Mutations in a minibinder designed against a Bacillota phage protein

Target sequence: MLAHLSSNFIISEQEKGYKVMEEKNKQTIANKKWQEKNREHARYLSNRSTGRNFIKKHATLDDIEELESLIEIRKKELENL

Starting binder sequence: SREEFQLLYEIAKYLLLLVDARELTPATYRELSALARGLIAPGDEPAQRIFDIAAEIAQRYLRNGEKPIPAEEIDAAIDEVQRIYDEAMN

Modelled complex:
């Protein structure tokens, strides 16, 4: 939102033509605000879901052995915080 | 647009993931559903189906209070949303 037009912010004559797109701009701004607010948490949840599904549906016994080692290493790291 | 369809897909998947994590609240659902509906163009059947899949599960979760949705049902919904998205993008 333009907060301080009286603070010497300059609006060119070409920018007048963009007022017809005001409704589309509101949707774009809302989209970007959602992305900035939620991106990290959404990525965290998505990564967790992907990992769970890999283990449940695809992982081989060799993969499971590797993952068990990685889990133990990560657990020790978190216990040392 | 293509970017709007991608964002609609991401919102639908996030709704499902929030239900799976038992983190979805009515306020968050209202916010995300309003954003998603603004991204669905008239007659865009793939986008509408993706949203409908996520919304049905989210609404059922919220209507039932704390009762969790079975994990296999959520996984199936995520898979179906992914399938519709991939088909429409090819």
């Amino acid at each position: 939102m333009l907060a301080h037009l009286s603070s010497n912010f300059i609006i060119s004559e070409q920018e007048k033509g963009y007022k017809v797109m005001e409704e589309k701009n509101k949707q774009t701004i809302a989209n970007k605000k959602w992305q900035e607010k939620n991106r990290e948490h959404a990525r965290y949840l998505s990564n967790r879901s992907t990992g769970r599904n890999f283990i449940k549906k695809h992982a081989t016994l060799d993969d499971i052995e590797e993952l068990e080692s990685l889990i133990e290493i990560r657990k020790k790291e978190l216990e040392n915080l | 647009s293509r970017e709007e369809f991608q964002l609609l897909y991401e919102i639908a998947k996030y709704l499902l993931l929030l239900v799976d994590a038992r983190e979805l609240t009515p306020a968050t659902y209202r916010e995300l559903s309003a954003l998603a509906r603004g991204l669905i163009a008239p007659g865009d059947e793939p986008a509408q189906r993706i949203f409908d899949i996520a919304a049905e599960i989210a609404q059922r979760y919220l209507r039932n209070g704390e009762k969790p949705i079975p994990a296999e049902e959520i996984d199936a919904a995520i898979d179906e949303v992914q399938r519709i998205y991939d088909e429409a993008m090819n």

The target was a phage protein from Bacillota, possibly a single domain of it, and the binder was a helical protein of 90 residues. The structures and binding outcomes described here all came from computation, and none was measured.

The site was a helical surface of the target, with exposed nonpolar side chains at W34 and L45 and positive charges at R52, K56 and K57. In helix 1 of the starting binder, L7 lay against target N31, W34 and Q35, and I11 against W34. Binder Y14 spanned target W34, N38, H41, A42 and L45, while binder L17 and L18 covered L45, with L17 also reaching S46. From helix 2, binder L32 and L35 met target W34, and L35 also touched A30. Binder E23 hydrogen-bonded to target H41, and binder D20, D75 and D79 formed salt bridges with target R52, K56 and K57, respectively.

All mutations were in the binder. Each variant was made from and compared with the parent, meaning the best design up to that point.

With L24->A/T28->H/A71->E/I78->L, computed binding went up. In helix 4, alanine 71 had made no lasting contact, whereas the glutamate lay against target K56 and formed a salt bridge with it. Binder positions 24 and 28 stayed off the interface, and position 78 only grazed target S49 with either side chain. The new charge pair was the likeliest source of the gain, although it was not tested alone. This variant became the parent.

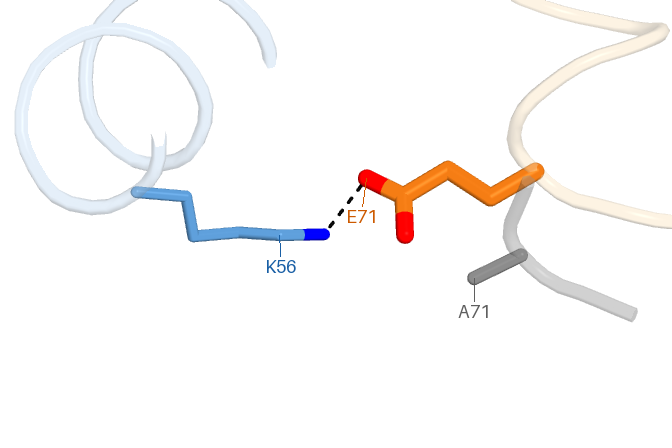
A71->E beside target K56, with the old side chain in gray, the new one in orange and target residues in blue. Only one of the repeated predictions is pictured each time, with dashes for its possible hydrogen bonds; the text goes by what most predictions agree on, which may be fewer bonds.

K13->R/E23->D/L39->R/L78->D was expected to reduce affinity greatly. No reliable binding arrangement was found. In the parent, binder E23 had hydrogen-bonded to target H41, while K13 had brushed target S46, L39 target Q27 and N31, and L78 target S49. Putting charges in place of two leucines may have disturbed the binder's own packing, but the loss could not be assigned to any one mutation.

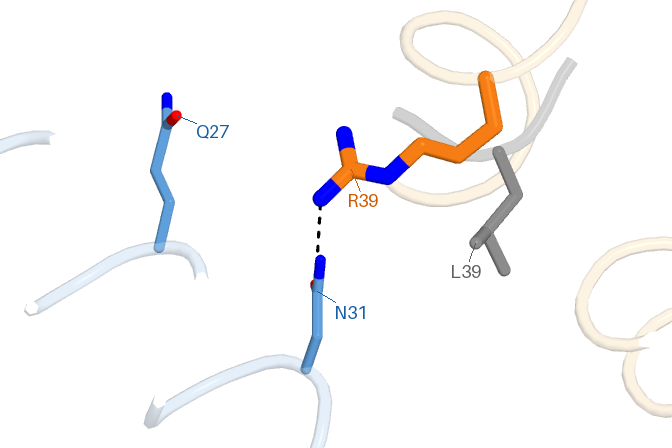
L39->R with target Q27 and N31.

E66->K left computed binding about the same. This loop position had no persistent contact with the target as either glutamate or lysine, which probably explained why reversing its charge mattered so little. The parent was kept.

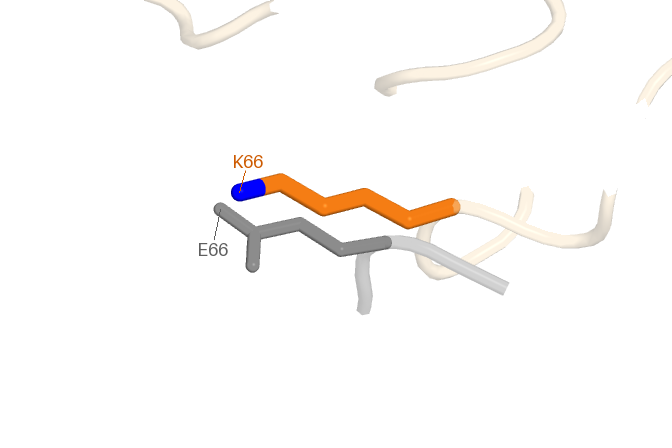
E66->K, with no target residue near enough to be drawn.

For I11->L/Y14->L/L17->Y/E71->L, computed binding fell sharply. The complex could no longer be modelled with confidence, and every altered residue had been part of the interface. Binder I11 had rested on target W34, Y14 on the surface from W34 to L45, and L17 on L45 and S46, while E71 had paired with K56. Leucine offers neither tyrosine's broad ring nor glutamate's charge, and tyrosine at 17 demands more room, so several effects may have combined.

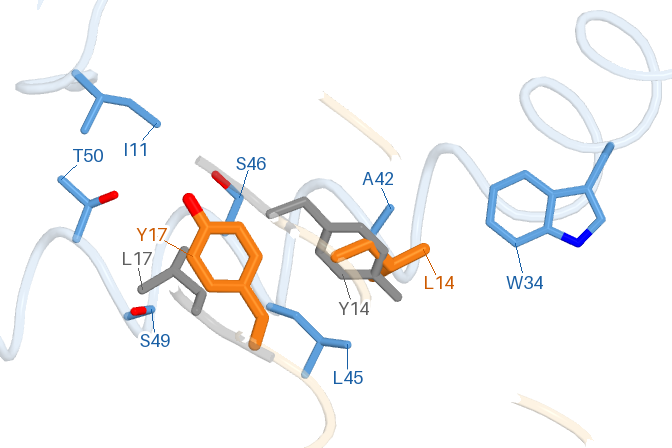
Y14->L and L17->Y, with target residues including W34, A42, L45 and S46.

I74->V made no appreciable difference to predicted affinity. The mutation trimmed a methyl group from a helix 4 residue that had no stable target contact before or after. It was not carried forward.

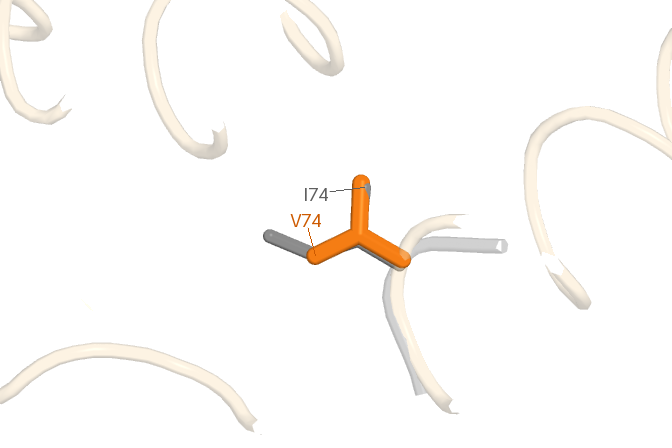
I74->V, with no target residue within drawing range.

L32->K was expected to reduce affinity. The leucine, in helix 2, had lain against target W34, and with lysine the binder had no dependable placement. Because this mutation was made alone, it suggested that a charged side chain was poorly suited to this nonpolar spot, either at the interface or within the binder's fold. The parent was retained.

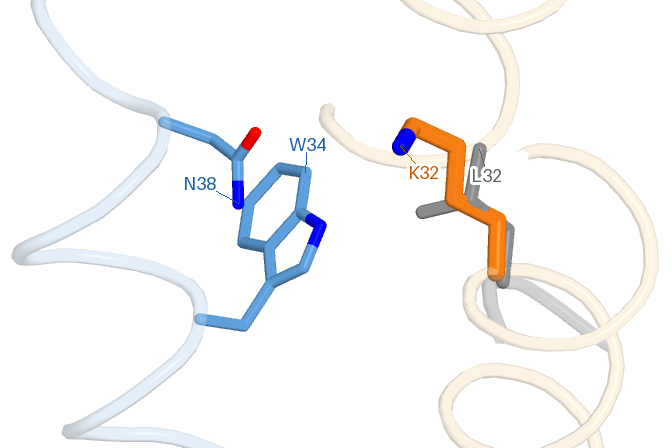
L32->K with target W34 and N38, the variant laid onto the earlier design's pose.

After E10->N, computed binding was essentially unchanged. The glutamate in helix 1 had only skimmed target Q35, and the shorter, neutral asparagine made no regular contact. That marginal touch appeared dispensable, and the parent stayed as it was.

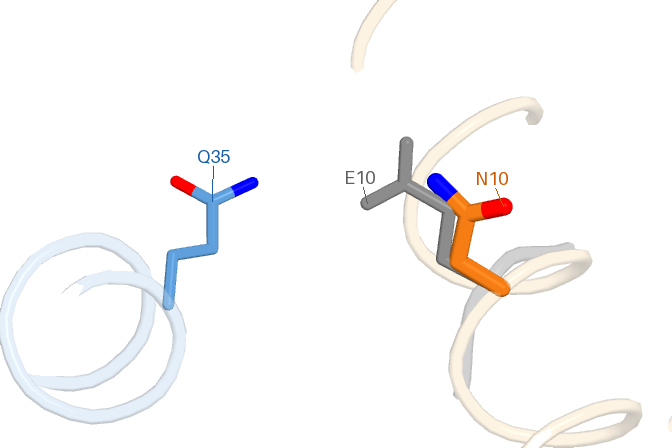
E10->N near target Q35.

E4->W/E23->D/A27->E/E66->K was expected to enhance affinity. Near the start of helix 1, glutamate 4 had not engaged the target, but tryptophan packed against target K24 and Q27. A large flat ring can cover the methylene groups of such long polar side chains. Binder D23 gave up the hydrogen bond that E23 had made to target H41, and positions 27 and 66 had no steady contacts.

Elsewhere, binder Y14 gained a hydrogen bond to target H41, E31 a salt bridge with target K37, and L35 a backbone hydrogen bond to target Q27. The tryptophan was a plausible contributor, but its effect was not separated from these rearrangements. All four mutations passed into the new parent, including E66->K, which had been neutral alone.

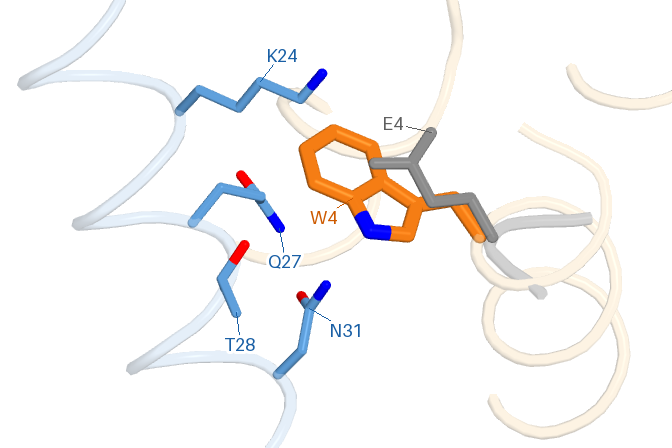
E4->W with target K24, Q27, T28 and N31.

Computed binding dropped steeply with L32->Y/G38->S/L39->Y/E71->G. No trustworthy complex emerged. Binder L32 had contacted target W34, G38 and L39 had sat just within reach of target Q27, and E71 had paired with target K56. Larger side chains could have crowded helix 2, while glycine removed the charge at 71 and tends to destabilize helices. These possibilities were not distinguished, and the variant was dropped.

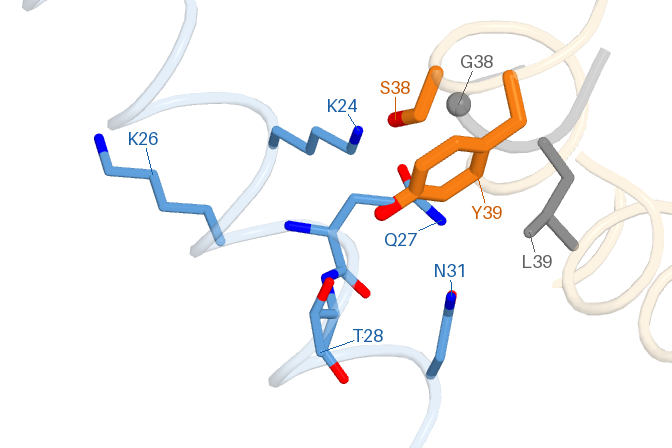
L39->Y and G38->S with target residues including Q27 and N31, the variant laid onto the earlier design's pose.

L7->Q/I11->V/L18->F/L35->I was expected to reduce affinity substantially. The binder was modelled in a different position. Its residues 7, 11 and 35, which had all contacted target W34, now lay near the target's N terminus: Q7 on target S6, V11 lightly on F9, and I35 on L5. Binder residue 18 moved from target L45 to W34, N38 and A42. Three of the mutations kept a nonpolar side chain, so side-chain shape may have mattered along with the added polarity at 7.

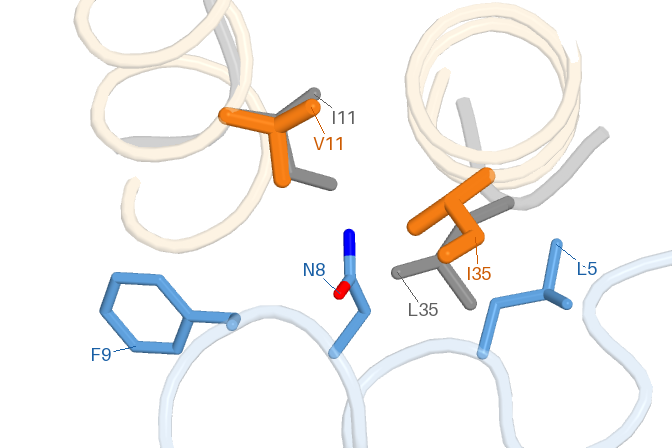
L35->I and I11->V with target L5, N8 and F9, the old binder laid onto the new pose.

W4->T/E10->Q/L17->M/L35->Q sent computed binding far down. The binder's placement became uncertain. Threonine was much smaller than the ring that had covered target K24 and Q27, and glutamine put a polar amide where binder L35 had met target A30 and W34. Methionine was a more flexible replacement for the leucine on target L45 and S46. Position 10, which had tolerated asparagine, seemed the least likely cause.

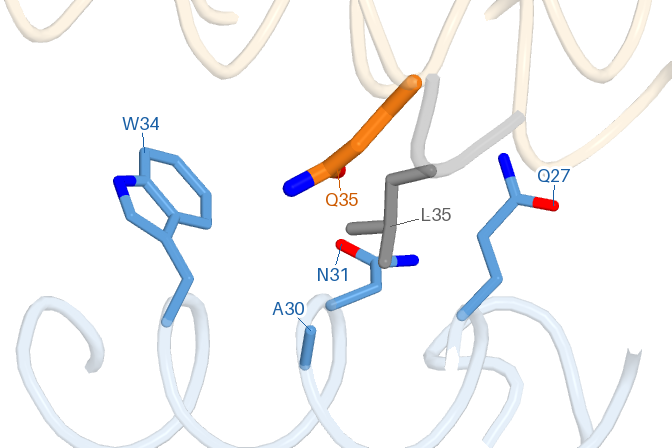
L35->Q with target Q27, A30, N31 and W34.

A large fall in computed binding followed W4->Q/I11->N/P26->E/R60->E. The model gave no convincing docked structure. Binder P26 and R60 had been away from the interface, whereas W4 had packed against target K24 and Q27, and I11 against W34. Exchanging both contacts for polar amides was the more direct explanation, although effects on the fold were not excluded.

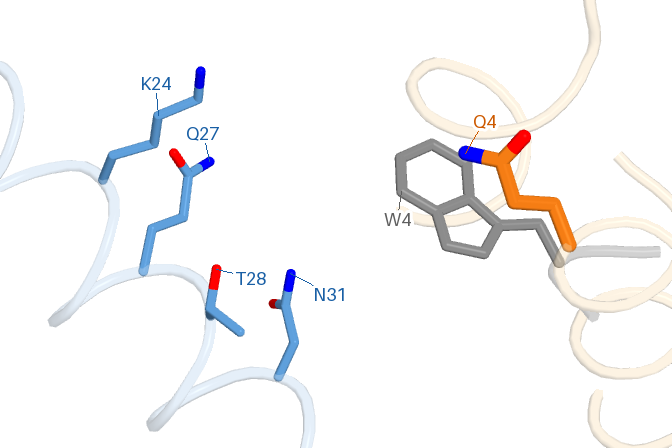
W4->Q with target K24, Q27, T28 and N31.

W4->D/L7->I/D23->E/R83->E was expected to reduce affinity markedly. Aspartate 4 lost the packing on target K24 and Q27 and merely grazed N31. Isoleucine 7 kept target N31 and Q35 but no longer reached W34, perhaps because it branches closer to the backbone than leucine. Position 83 remained out of contact.

Binder E23 regained its hydrogen bond to target H41, while the Y14 bond to H41 and the E31 bridge to target K37 disappeared. This mirrored the earlier exchange and hinted that binder E23 and Y14 competed for the histidine. The parent was kept.

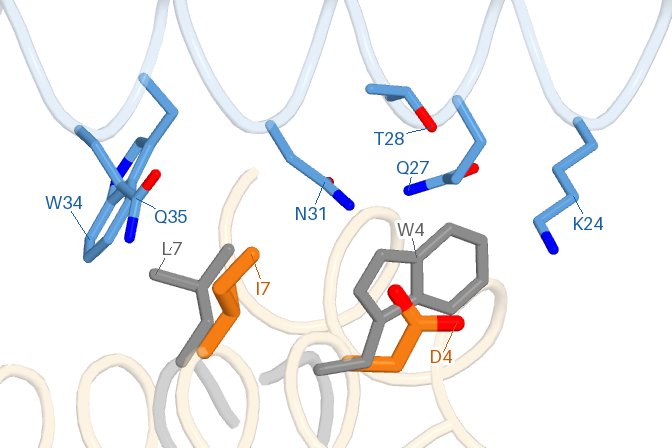
L7->I and W4->D with target residues including K24, Q27, N31 and W34.

L32->F raised computed binding. The contacts did not explain this, since leucine had packed against target W34 and phenylalanine had no steady target contact. The ring may have supported the binder's own helices. Set against the loss with lysine, the result suggested a preference for a nonpolar residue, with tyrosine having been tried only alongside other mutations. This variant became the parent.

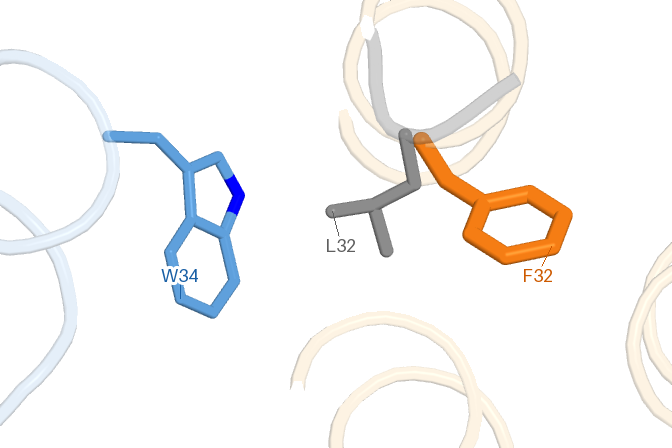
L32->F near target W34.

With W4->E/I11->R/E27->A/A34->R, computed binding went down heavily. No well-defined complex was predicted. Charged residues replaced both the tryptophan on target K24 and Q27 and the isoleucine on target W34, probably at a cost in nonpolar packing. Binder E27 had only brushed target K37, and binder A34 had made no lasting contact.

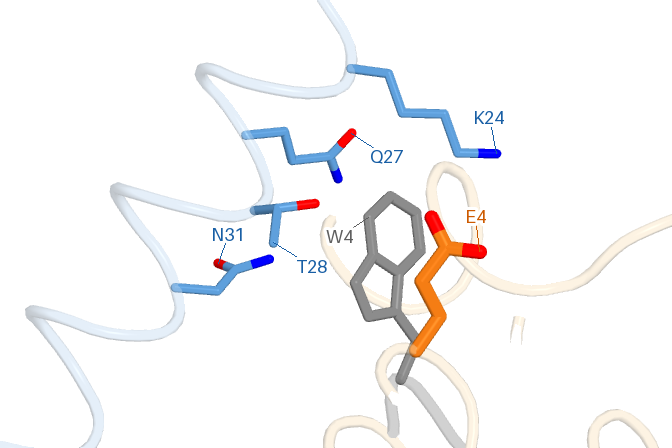
W4->E with target K24, Q27, T28 and N31.

Y14->N/G38->H/E71->Y/D75->T was expected to reduce affinity severely. The binder could not be placed reliably. Asparagine was too small to replace a tyrosine that had stretched from target W34 to L45 and hydrogen-bonded to H41. The variant also removed the charges of binder E71, by then paired with target R52 and K56, and D75, by then paired with K57. Histidine added bulk near target Q27. Any of these could have contributed.

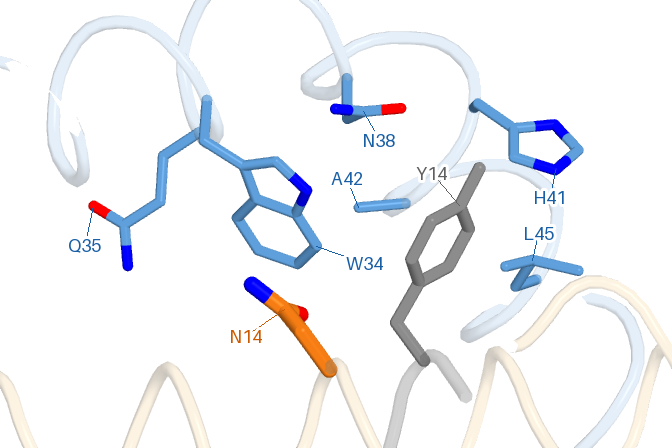
Y14->N with target W34, Q35, N38, H41, A42 and L45.

S33->V had little effect on computed binding. Neither side chain at this helix 2 position engaged the target consistently, and the mutation was not adopted.

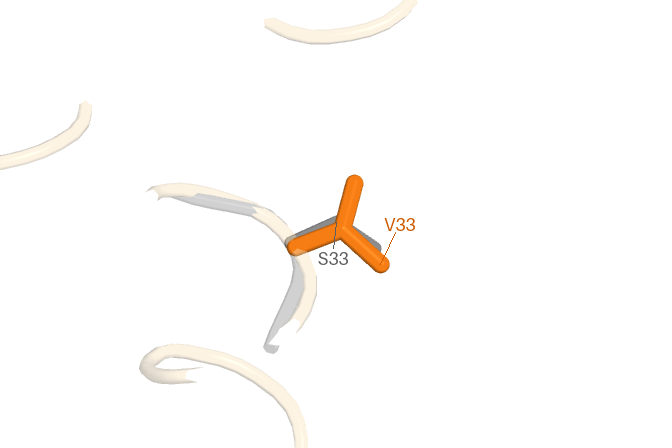
S33->V, with no target residue close enough to be shown.

Predicted affinity held roughly level with R30->E. This charge reversal in helix 2 involved no stable target contact before or after, and the parent was retained.

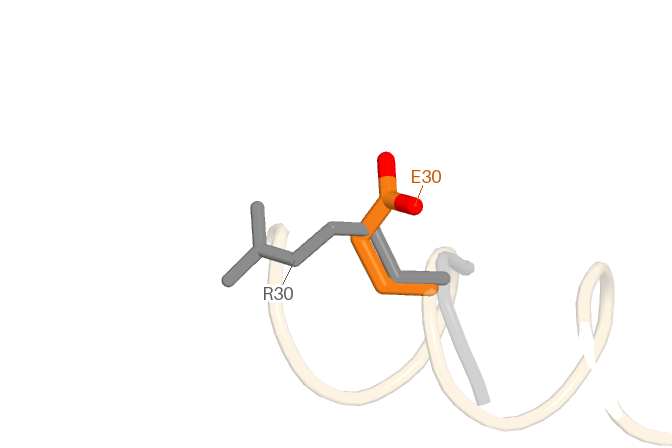
R30->E, with no target residue near enough to appear.

The best design overall was the L32->F variant, which differed from the start by E4->W/E23->D/L24->A/A27->E/T28->H/L32->F/E66->K/A71->E/I78->L. Its computed binding was far above that of the starting binder, and its interface was predicted with confidence.

Final binder sequence: SREWFQLLYEIAKYLLLLVDARDATPEHYREFSALARGLIAPGDEPAQRIFDIAAEIAQRYLRNGKKPIPEEEIDAALDEVQRIYDEAMN

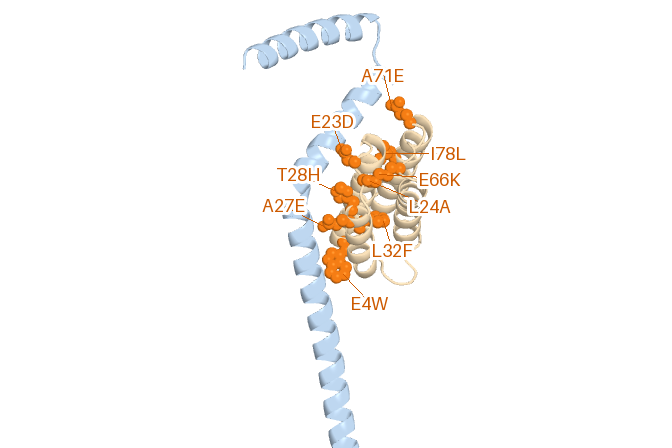
The whole final complex, with the target in pale blue, the binder in pale orange and side chains that differ from the start as orange spheres.

The predictions favored a nonpolar core on this target, with binder L7, I11 and L35 around target W34, and L17 and L18 over target L45. Between these patches they favored tyrosine at binder position 14, packing broadly and hydrogen-bonding to target H41. A large aromatic residue at 4 extended the interface to target K24 and Q27, and phenylalanine was preferred at 32 despite its lack of steady contact. Around this core, the best model paired acidic binder residues with basic target ones: E31 with K37, E71 with R52 and K56, and D75 with K57. Binder K13 added a hydrogen bond to target S46.

The predictions disfavored lysine at 32, as well as variants that put small or polar residues at 4, polar or charged residues at 7, 11 or 35, smaller residues at 14, or uncharged ones at 71 and 75. Apart from position 32, that evidence came from combined mutations, so it was weaker for any single position. The individual changes tried at binder positions 10, 30, 33, 66 and 74 were tolerated but offered no predicted gain.